The target is arabinose 5-phosphate isomerase KpsF: MIKSIMNSGVVTIKLEDTIKKALDIMNKKKINGTPVVNDERKLVGMLVKADIYRFLMEEGHYDTCPVDWVMTKKVITAKEDESIMEVAKRIRENDIIAIPIENKENKVIGIVSVEDLISYFIEKYQD

The starting antibody Fv, numbered sequentially along each chain, is: VH: QVQLVQSGAEVKKPGASVKVSCKASGYTFTNYDMHWVRQAPGQGLEWMGYIFPDTGGAKYNEKFKGKATMTSDTSASTAYMELSSLRSDDTAVYYCARDARPKPTLVYWGQGTTVTVSS VL: DIVMTQSPSTLSASVGDRVTITCKASQSVIIAVAWYQQKPGKAPKLLISDAKKLQSGVPSRFSGSGSGTEFTLTISSLQPDDFATYFCQQFLKMTGTFGQGTKLEIK

Predicted structure:
């Protein structure tokens, strides 16, 4: 089950946070993507560094701009009881680098990255 | 061609509710926020909030929390804004407007719906 | 909350005049300002985004400038079609704080 390999200490960002704050958090935690939540901790978006860098390359775009302008609002998610293979296929089919894991109440309880999946498959098929 | 067509004018008594519709065409309805803006007679523009139709997620101006409810029907490409417990000072023209992602500038506007609340 | 204050509230001018409308933000909004034109009985029309970016189909006599807390809309040579009410909007925080409007009238 995907719950067994997810990162449960999920770093989240609020939609009104600045891009600068988001980059500082992601750099400090050494992560490339993180869920964006509202004041009720409900998932409202997904923020990845690549989207931030593309945004900042355009003139008139600053790291003081809100995360809301850069985040992906159509977030692909998985439930905690889904299989690792199902989630891996979903990540690959949707060309994403990480997927938030939700419980039955649609709260974010974890995240799984491509790196996490690679590590799992290496361990599983080692030797 | 992007087009936003709103429902017709409404006359309501205090305490009633009204639901204004905004039918969108000419773009993928679920890809953009839909905003609502109020203009009282002889007054300026007042942002009420937006809805993201794909998820139903809404963001409200604090002034309108509990007063306005924003919803959408993705199968009909239609956004809705409902006002509850109407008062005479809710008399205004209500606009829907689609923004220009990624920034919330309001590029396309509906024709406006006049809501009149009179005793 | 960011308060957008426009001046003047009413401006009288003649065809051919150069006019300037000012909008002040209560705190810095960088360049996140838009300008709208509204004629009586009509929906607003977006003229300028990002302080100075002219929208497609908007005549080049319209221009915008400013950053931080002070922004201007300029019409270089007023035409009969330009008599309307103009609104600024900050869109950096909590999307959609509008100025109170400036009514541009025929002198």
């Amino acid at each position: 089950m995907i719950k067994s390999i997810m990162n449960s200490g999920v770093v989240t960002i609020k939609l009104e946070d600045t891009i600068k704050k988001a980059l500082d958090i992601m750099n400090k935690k050494k992560i490339n993507g993180t869920p964006v939540v509202n004041d009720e901790r409900k998932l409202v978006g997904m923020l990845v560094k690549a989207d931030i860098y593309r945004f900042l390359m355009e003139e008139g775009h600053y790291d003081t701009c809100p995360v809301d302008w850069v985040m992906t609002k159509k977030v692909i998610t998985a439930k905690e009881d889904e299989s690792i293979m199902e989630v891996a296929k979903r990540i690959r089919e949707n060309d994403i680098i990480a997927i938030p894991i939700e419980n039955k109440e649609n709260k974010v309880i974890g995240i799984v990255s491509v790196e996490d999946l690679i590590s799992y498959f290496i361990e599983k098929y080692q030797d | 061609q992007v087009q936003l067509v709103q429902s017709g004018a409404e006359v309501k008594k205090p305490g009633a509710s009204v639901k204004v519709s905004c039918k969108a065409s000419g773009y993928t309805f679920t890809n953009y926020d839909m905003h609502w803006v109020r203009q009282a007679p002889g007054q300026g523009l007042e942002w009420m909030g937006y809805i993201f139709p794909d998820t139903g997620g809404a963001k409200y101006n604090e002034k309108f929390k509990g007063k306005a409810t924003m919803t959408s029907d993705t199968s009909a490409s239609t956004a809705y804004m409902e006002l509850s417990s109407l008062r005479s000072d809710d008399t205004a023209v209500y606009y829907c407007a689609r923004d220009a992602r990624p920034k919330p500038t309001l590029v396309y506007w509906g024709q406006g719906t006049t809501v009149t609340v009179s005793s | 909350d960011i308060v957008m204050t426009q001046s003047p509230s009413t401006l009288s001018a003649s065809v051919g005049d150069r006019v300037t409308i000012t909008c002040k933000a209560s705190q810095s909004v960088i360049i996140a300002v838009a300008w709208y034109q509204q004629k009586p009985g009509k929906a607003p029309k977006l003229l300028i985004s990002d302080a100075k970016k002219l929208q497609s189909g908007v005549p080049s006599r319209f221009s915008g400038s400013g950053s931080g807390t002070e922004f201007t809309l300029t019409i270089s040579s007023l035409q009969p079609d330009d008599f309307a009410t103009y609104f600024c909007q900050q869109f950096l925080k909590m999307t959609g704080t509008f100025g109170q409007g400036t009514k541009l009238e025929i002198k």

Every structure and binding outcome here comes from a calculation, and none from a measurement.

The first design makes the substitution heavy Thr30Asp, and predicted binding is weaker. In the starting Fv, this CDR-H1 threonine hydrogen-bonds to target Lys74. Aspartate might seem a natural partner for lysine, but the variant cannot be placed reliably on the target, so the cause is unclear. The starting Fv remains the parent, the best design so far, on which the next is built.

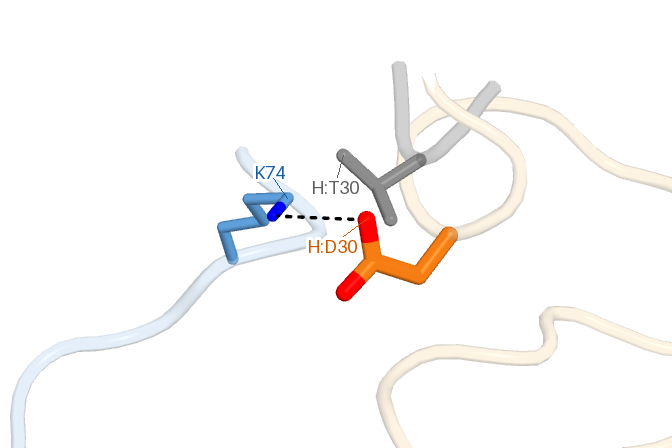
Heavy Thr30Asp is shown near target Lys74, with the old side chain gray, the new one orange and the target blue. Only one of the repeated predictions is pictured each time, with dashes for its possible hydrogen bonds; the discussion ignores those that don't recur across predictions.

With heavy Phe52Tyr, computed binding goes down sharply. The parent's CDR-H2 phenylalanine lies against target Lys73 and Lys74, whose long hydrocarbon stems can support an aromatic ring. Tyrosine adds only a hydroxyl, which may lack room or a hydrogen-bond partner here, though there is no dependable pose to confirm this. Phenylalanine stays.

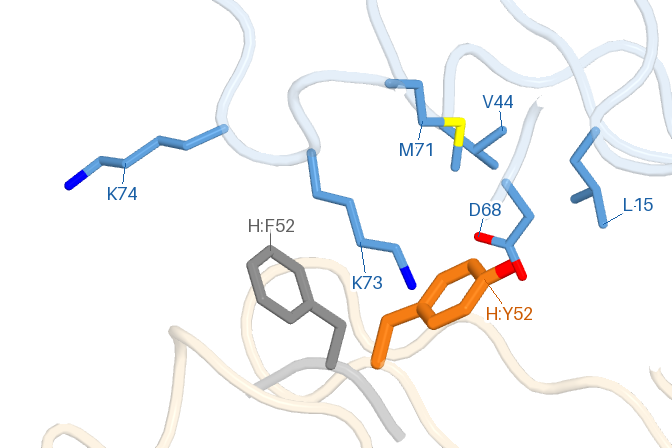
Heavy Phe52Tyr is shown among target Leu15, Val44, Asp68, Met71, Lys73 and Lys74.

Light Ala32Phe is strongly favored by the calculation. The small CDR-L1 alanine only grazes target Trp69, whereas phenylalanine rests against target Tyr62, Cys65 and Trp69. The ring probably fills a space beside these largely nonpolar side chains and shields them from water. Elsewhere, heavy Lys59 gains a salt bridge to target Asp39. This design becomes the parent.

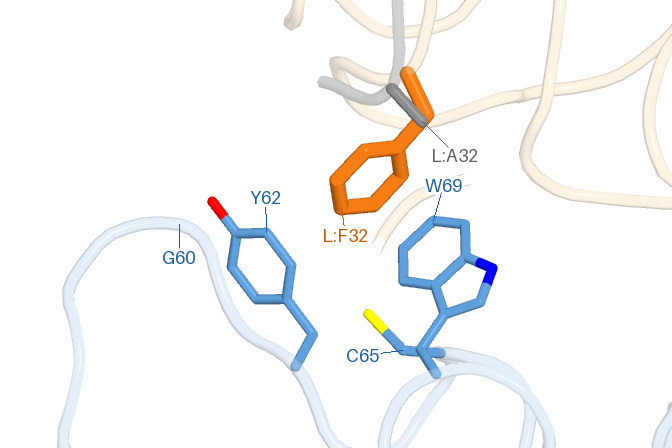
Light Ala32Phe is shown with target Gly60, Tyr62, Cys65 and Trp69.

Heavy Asp33Asn makes the antibody less likely to bind, by the model. Asparagine has nearly the shape of aspartate but no charge, so the salt bridge from CDR-H1 to target Lys73 becomes a hydrogen bond. Heavy Asn31 also loses its hydrogen bond to target Lys74, and heavy Lys59 and Lys65 lose salt bridges to target Asp39. The negative charge appears to matter, and aspartate is kept.

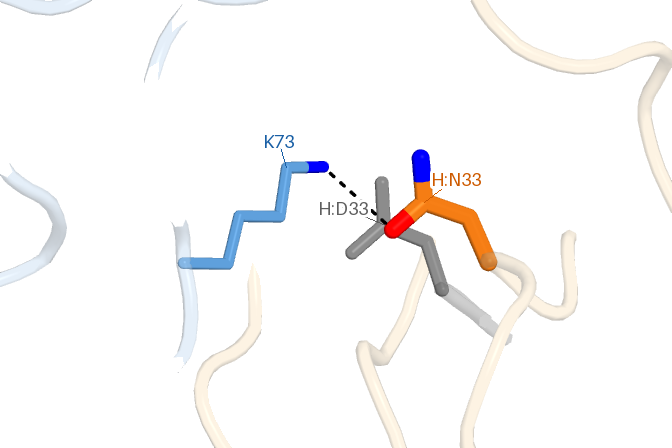
Heavy Asp33Asn is shown beside target Lys73.

The next design carries heavy Arg101Gly, and its predicted binding is weaker. Neither residue at this CDR-H3 position holds a consistent contact with the target, so contacts do not explain the result. Glycine may loosen the loop that presents heavy Pro102, Lys103 and Pro104 to target Trp69. The parent is unchanged.

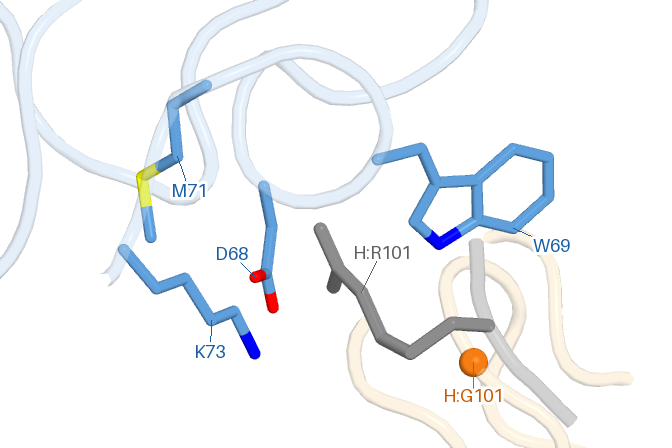
Heavy Arg101Gly is shown with target Asp68, Trp69, Met71 and Lys73.

One position along, heavy Pro102Trp is strongly disfavored by the calculation. The parent's proline sits against target Trp69, while the variant yields no trustworthy pose. Proline both restrains the backbone and offers a compact surface to aromatic rings. A much larger tryptophan could upset either role, and it is not carried forward.

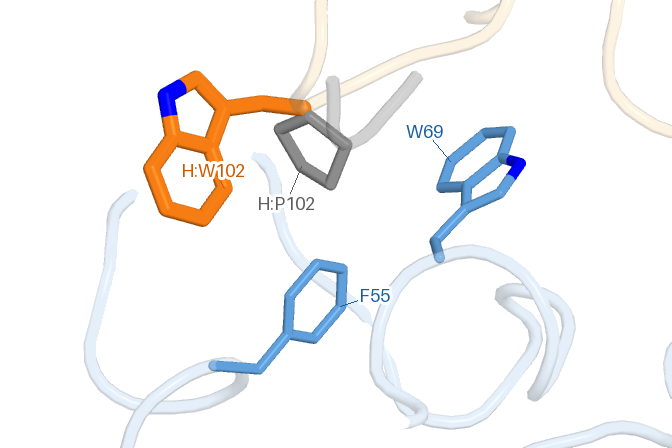
Heavy Pro102Trp is laid onto the parent's pose, with target Phe55 and Trp69.

When heavy Gly57Phe is introduced in CDR-H2, computed binding goes up. Glycine scarcely reaches target Val44, but the new ring packs against both target Leu15 and Val44. Heavy Thr30 picks up a hydrogen bond to target Lys74, while the salt bridges from heavy Lys59 and Lys65 to target Asp39 disappear. Covering this hydrophobic patch plausibly outweighs those losses. The design becomes the parent, retaining light Phe32.

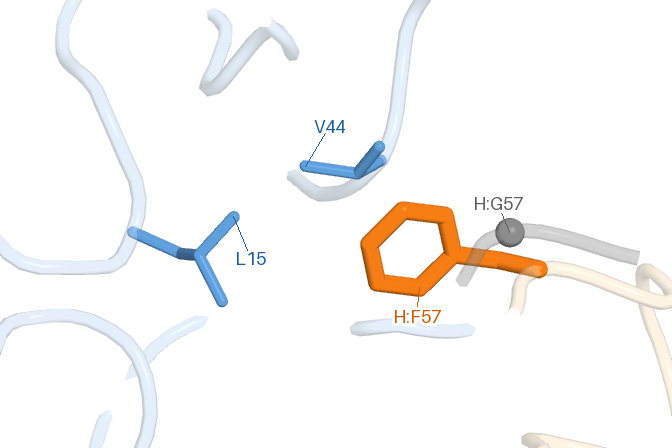
Heavy Gly57Phe is shown with target Leu15 and Val44.

Heavy Asp54Gly + light Gly96Tyr gives stronger predicted binding. In CDR-H2, aspartate leans on target Lys74, and glycine keeps only a marginal contact. In CDR-L3, tyrosine brushes target Asp68 and Trp69, where glycine has no lasting contact. Heavy Lys59 also gains packing against target Leu15 and a salt bridge to target Glu16. The benefit may come from a small resettling of the interface, but neither substitution can be credited alone. Both pass into the new parent.

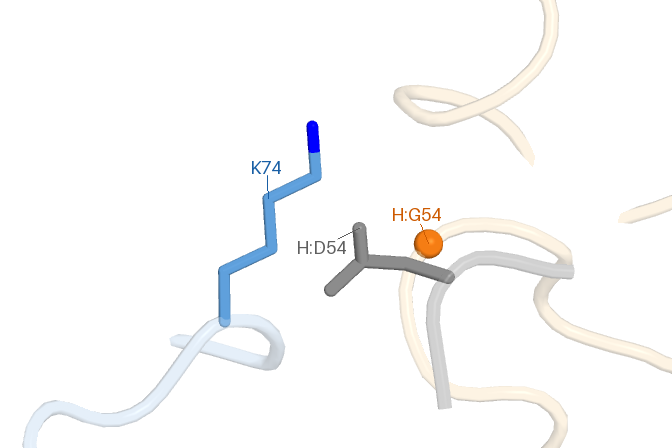
Heavy Asp54Gly is shown beside target Lys74.

For light Ile30Leu + light Phe32Thr, computed binding goes down. Light residue 30 trades its packing on target Tyr62 for a faint touch on target Thr64. Light residue 32 loses target Tyr62 and Cys65 and hardly reaches Trp69. In addition, heavy Asp33 now lies near the like-charged target Asp68. Uncovering the aromatic patch is a likely cause, although this design cannot separate the substitutions. Neither is kept.

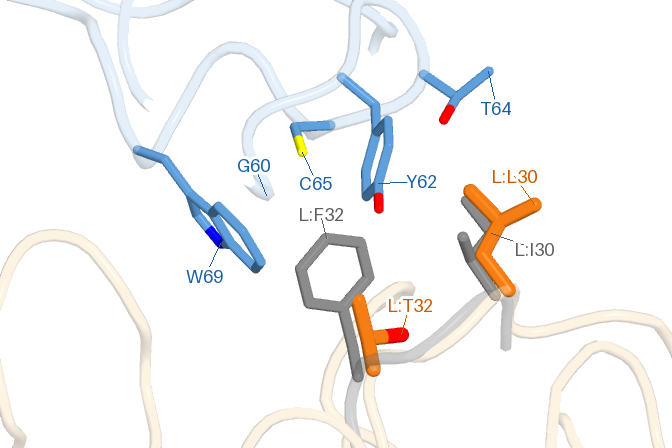
Light Ile30Leu + light Phe32Thr is shown with target Gly60, Tyr62, Thr64, Cys65 and Trp69.

Light Phe32His leaves predicted binding about the same. Histidine still lies against target Tyr62 and Trp69, though no longer against Cys65. Light Ile30 gains contact with target Thr64, and heavy Lys59 comes away from target Leu15. Set beside the alanine and threonine variants, this suggests that a flat ring matters more here than strict hydrophobicity. The parent keeps phenylalanine.

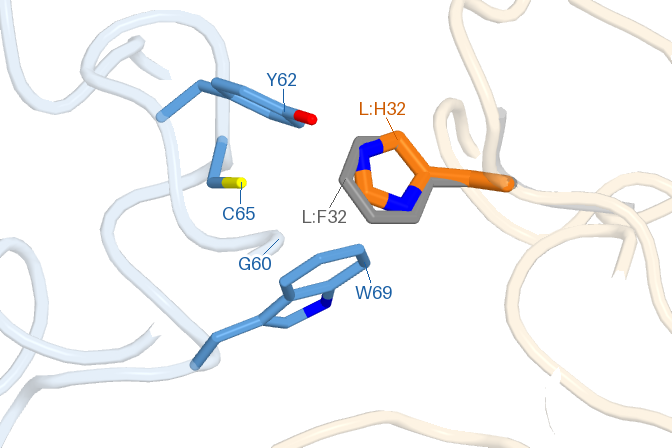
Light Phe32His is shown with target Gly60, Tyr62, Cys65 and Trp69.

On its own, light Ile30Leu is neither favored nor disfavored by the calculation. As before, isoleucine's packing on target Tyr62 gives way to a glancing contact between leucine and target Thr64. That exchange evidently costs little while light Phe32 is present, which points to light Phe32Thr as the main liability in the earlier pair. The parent stays as it is.

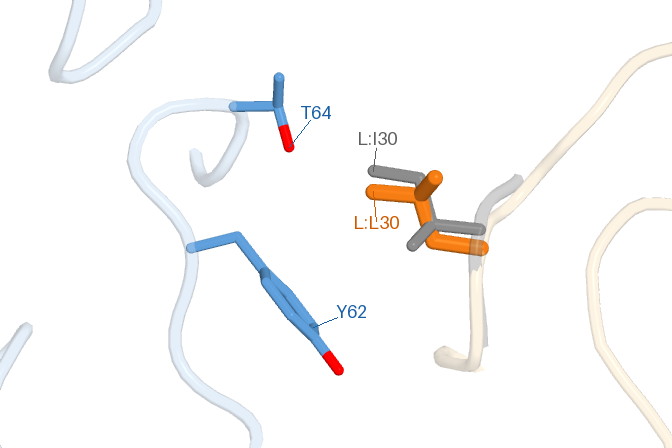
Light Ile30Leu is shown with target Tyr62 and Thr64.

A design with heavy Pro102Leu is less likely to bind, by the model. Although leucine is hydrophobic, it only skims target Trp69, against which proline fits closely. Heavy Tyr50 loses its hydrogen bond to target Asp68, and heavy Lys59 loses its contacts with target Leu15 and Glu16. These wider losses suggest that proline helps set how the antibody sits on the target. It is retained.

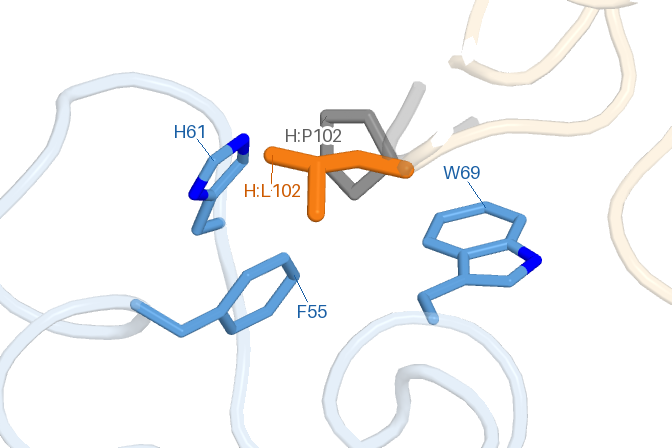
Heavy Pro102Leu is shown with target Phe55, His61 and Trp69.

After heavy Phe57Trp, computed binding is essentially unchanged. Tryptophan covers target Leu15 and Val44 just as phenylalanine does, while heavy Lys59 loses its packing on Leu15. The patch seems to accept either aromatic side chain without rewarding the extra bulk, and phenylalanine remains in the parent.

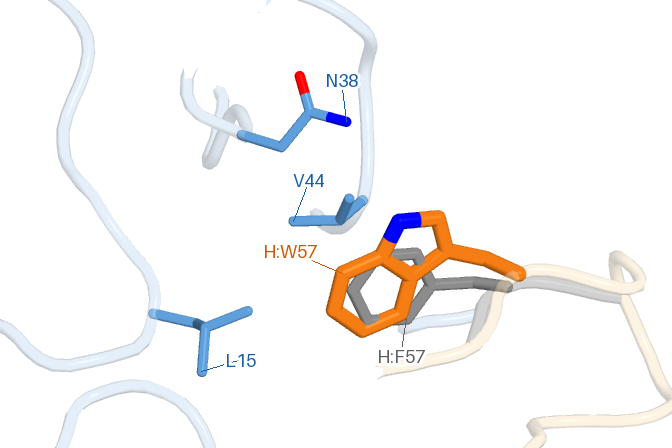
Heavy Phe57Trp is shown with target Leu15, Asn38 and Val44.

Heavy Phe52Trp + heavy Pro102Asp makes predicted binding much weaker. The parent uses these positions to pack against target Lys73 and Lys74 and against target Trp69, respectively, and the variant has no reliable pose for comparison. A bulkier ring by the lysines or a charge beside the tryptophan could each be responsible, since both positions have already proved sensitive. The pair is set aside.

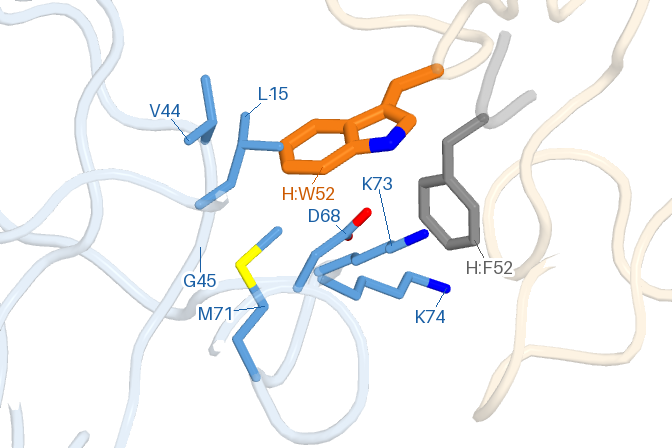
Heavy Phe52Trp is shown among target residues including Leu15, Val44, Asp68, Lys73 and Lys74.

With heavy Thr30Tyr + heavy Pro102Phe, the antibody is far less likely to bind, by the model. Tyrosine replaces threonine's hydrogen bond to target Lys74 with a slight touch, and phenylalanine keeps little of proline's contact with target Trp69. Heavy Asn31 also loses its hydrogen bond to target Lys74, and heavy Lys59 and light Met94 lift off target Leu15. The result fits the other proline replacements, but either substitution could contribute. The parent stands.

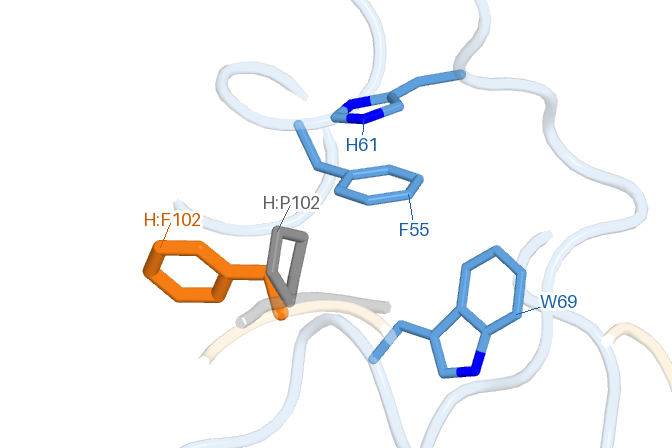
Heavy Pro102Phe is shown with target Phe55, His61 and Trp69.

The best design overall carries heavy Asp54Gly + heavy Gly57Phe + light Ala32Phe + light Gly96Tyr. Its predicted binding is much stronger than that of the starting Fv, and its interface is modelled with confidence.

Its sequence is: VH: QVQLVQSGAEVKKPGASVKVSCKASGYTFTNYDMHWVRQAPGQGLEWMGYIFPGTGFAKYNEKFKGKATMTSDTSASTAYMELSSLRSDDTAVYYCARDARPKPTLVYWGQGTTVTVSS VL: DIVMTQSPSTLSASVGDRVTITCKASQSVIIFVAWYQQKPGKAPKLLISDAKKLQSGVPSRFSGSGSGTEFTLTISSLQPDDFATYFCQQFLKMTYTFGQGTKLEIK

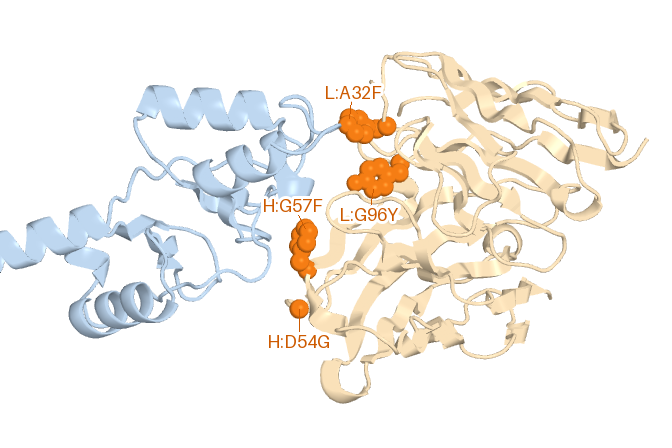
The final complex is shown with the target pale blue, the antibody pale orange and the side chains that differ from the start as orange spheres.

Against this target, the predictions favor rings on two largely nonpolar patches. At light 32, phenylalanine or histidine covers target Tyr62 and Trp69, while neighboring light 30 accepts isoleucine or leucine. At heavy 57, phenylalanine or tryptophan covers target Leu15 and Val44. Heavy Gly54 and light Tyr96 are favored together, with their separate contributions unknown.

The predictions also favor keeping compact, rigid heavy Pro102 against target Trp69, negatively charged heavy Asp33 opposite target Lys73, and the plain ring of heavy Phe52 along target Lys73 and Lys74. Around these, the modelled interface includes hydrogen bonds from heavy Thr30 and Asn31 to target Lys74 and from heavy Tyr50 to target Asp68, plus a salt bridge from heavy Lys59 to target Glu16.

The calculations argue against small side chains at light 32, glycine at heavy 57 or 101, aspartate at heavy 30, tyrosine at heavy 52, removing the charge at heavy 33, and exchanging heavy Pro102 for a larger hydrophobic residue. In this series, added bulk is favored where a small residue falls short of a nonpolar target surface, and is neutral or disfavored where the parent already packs well.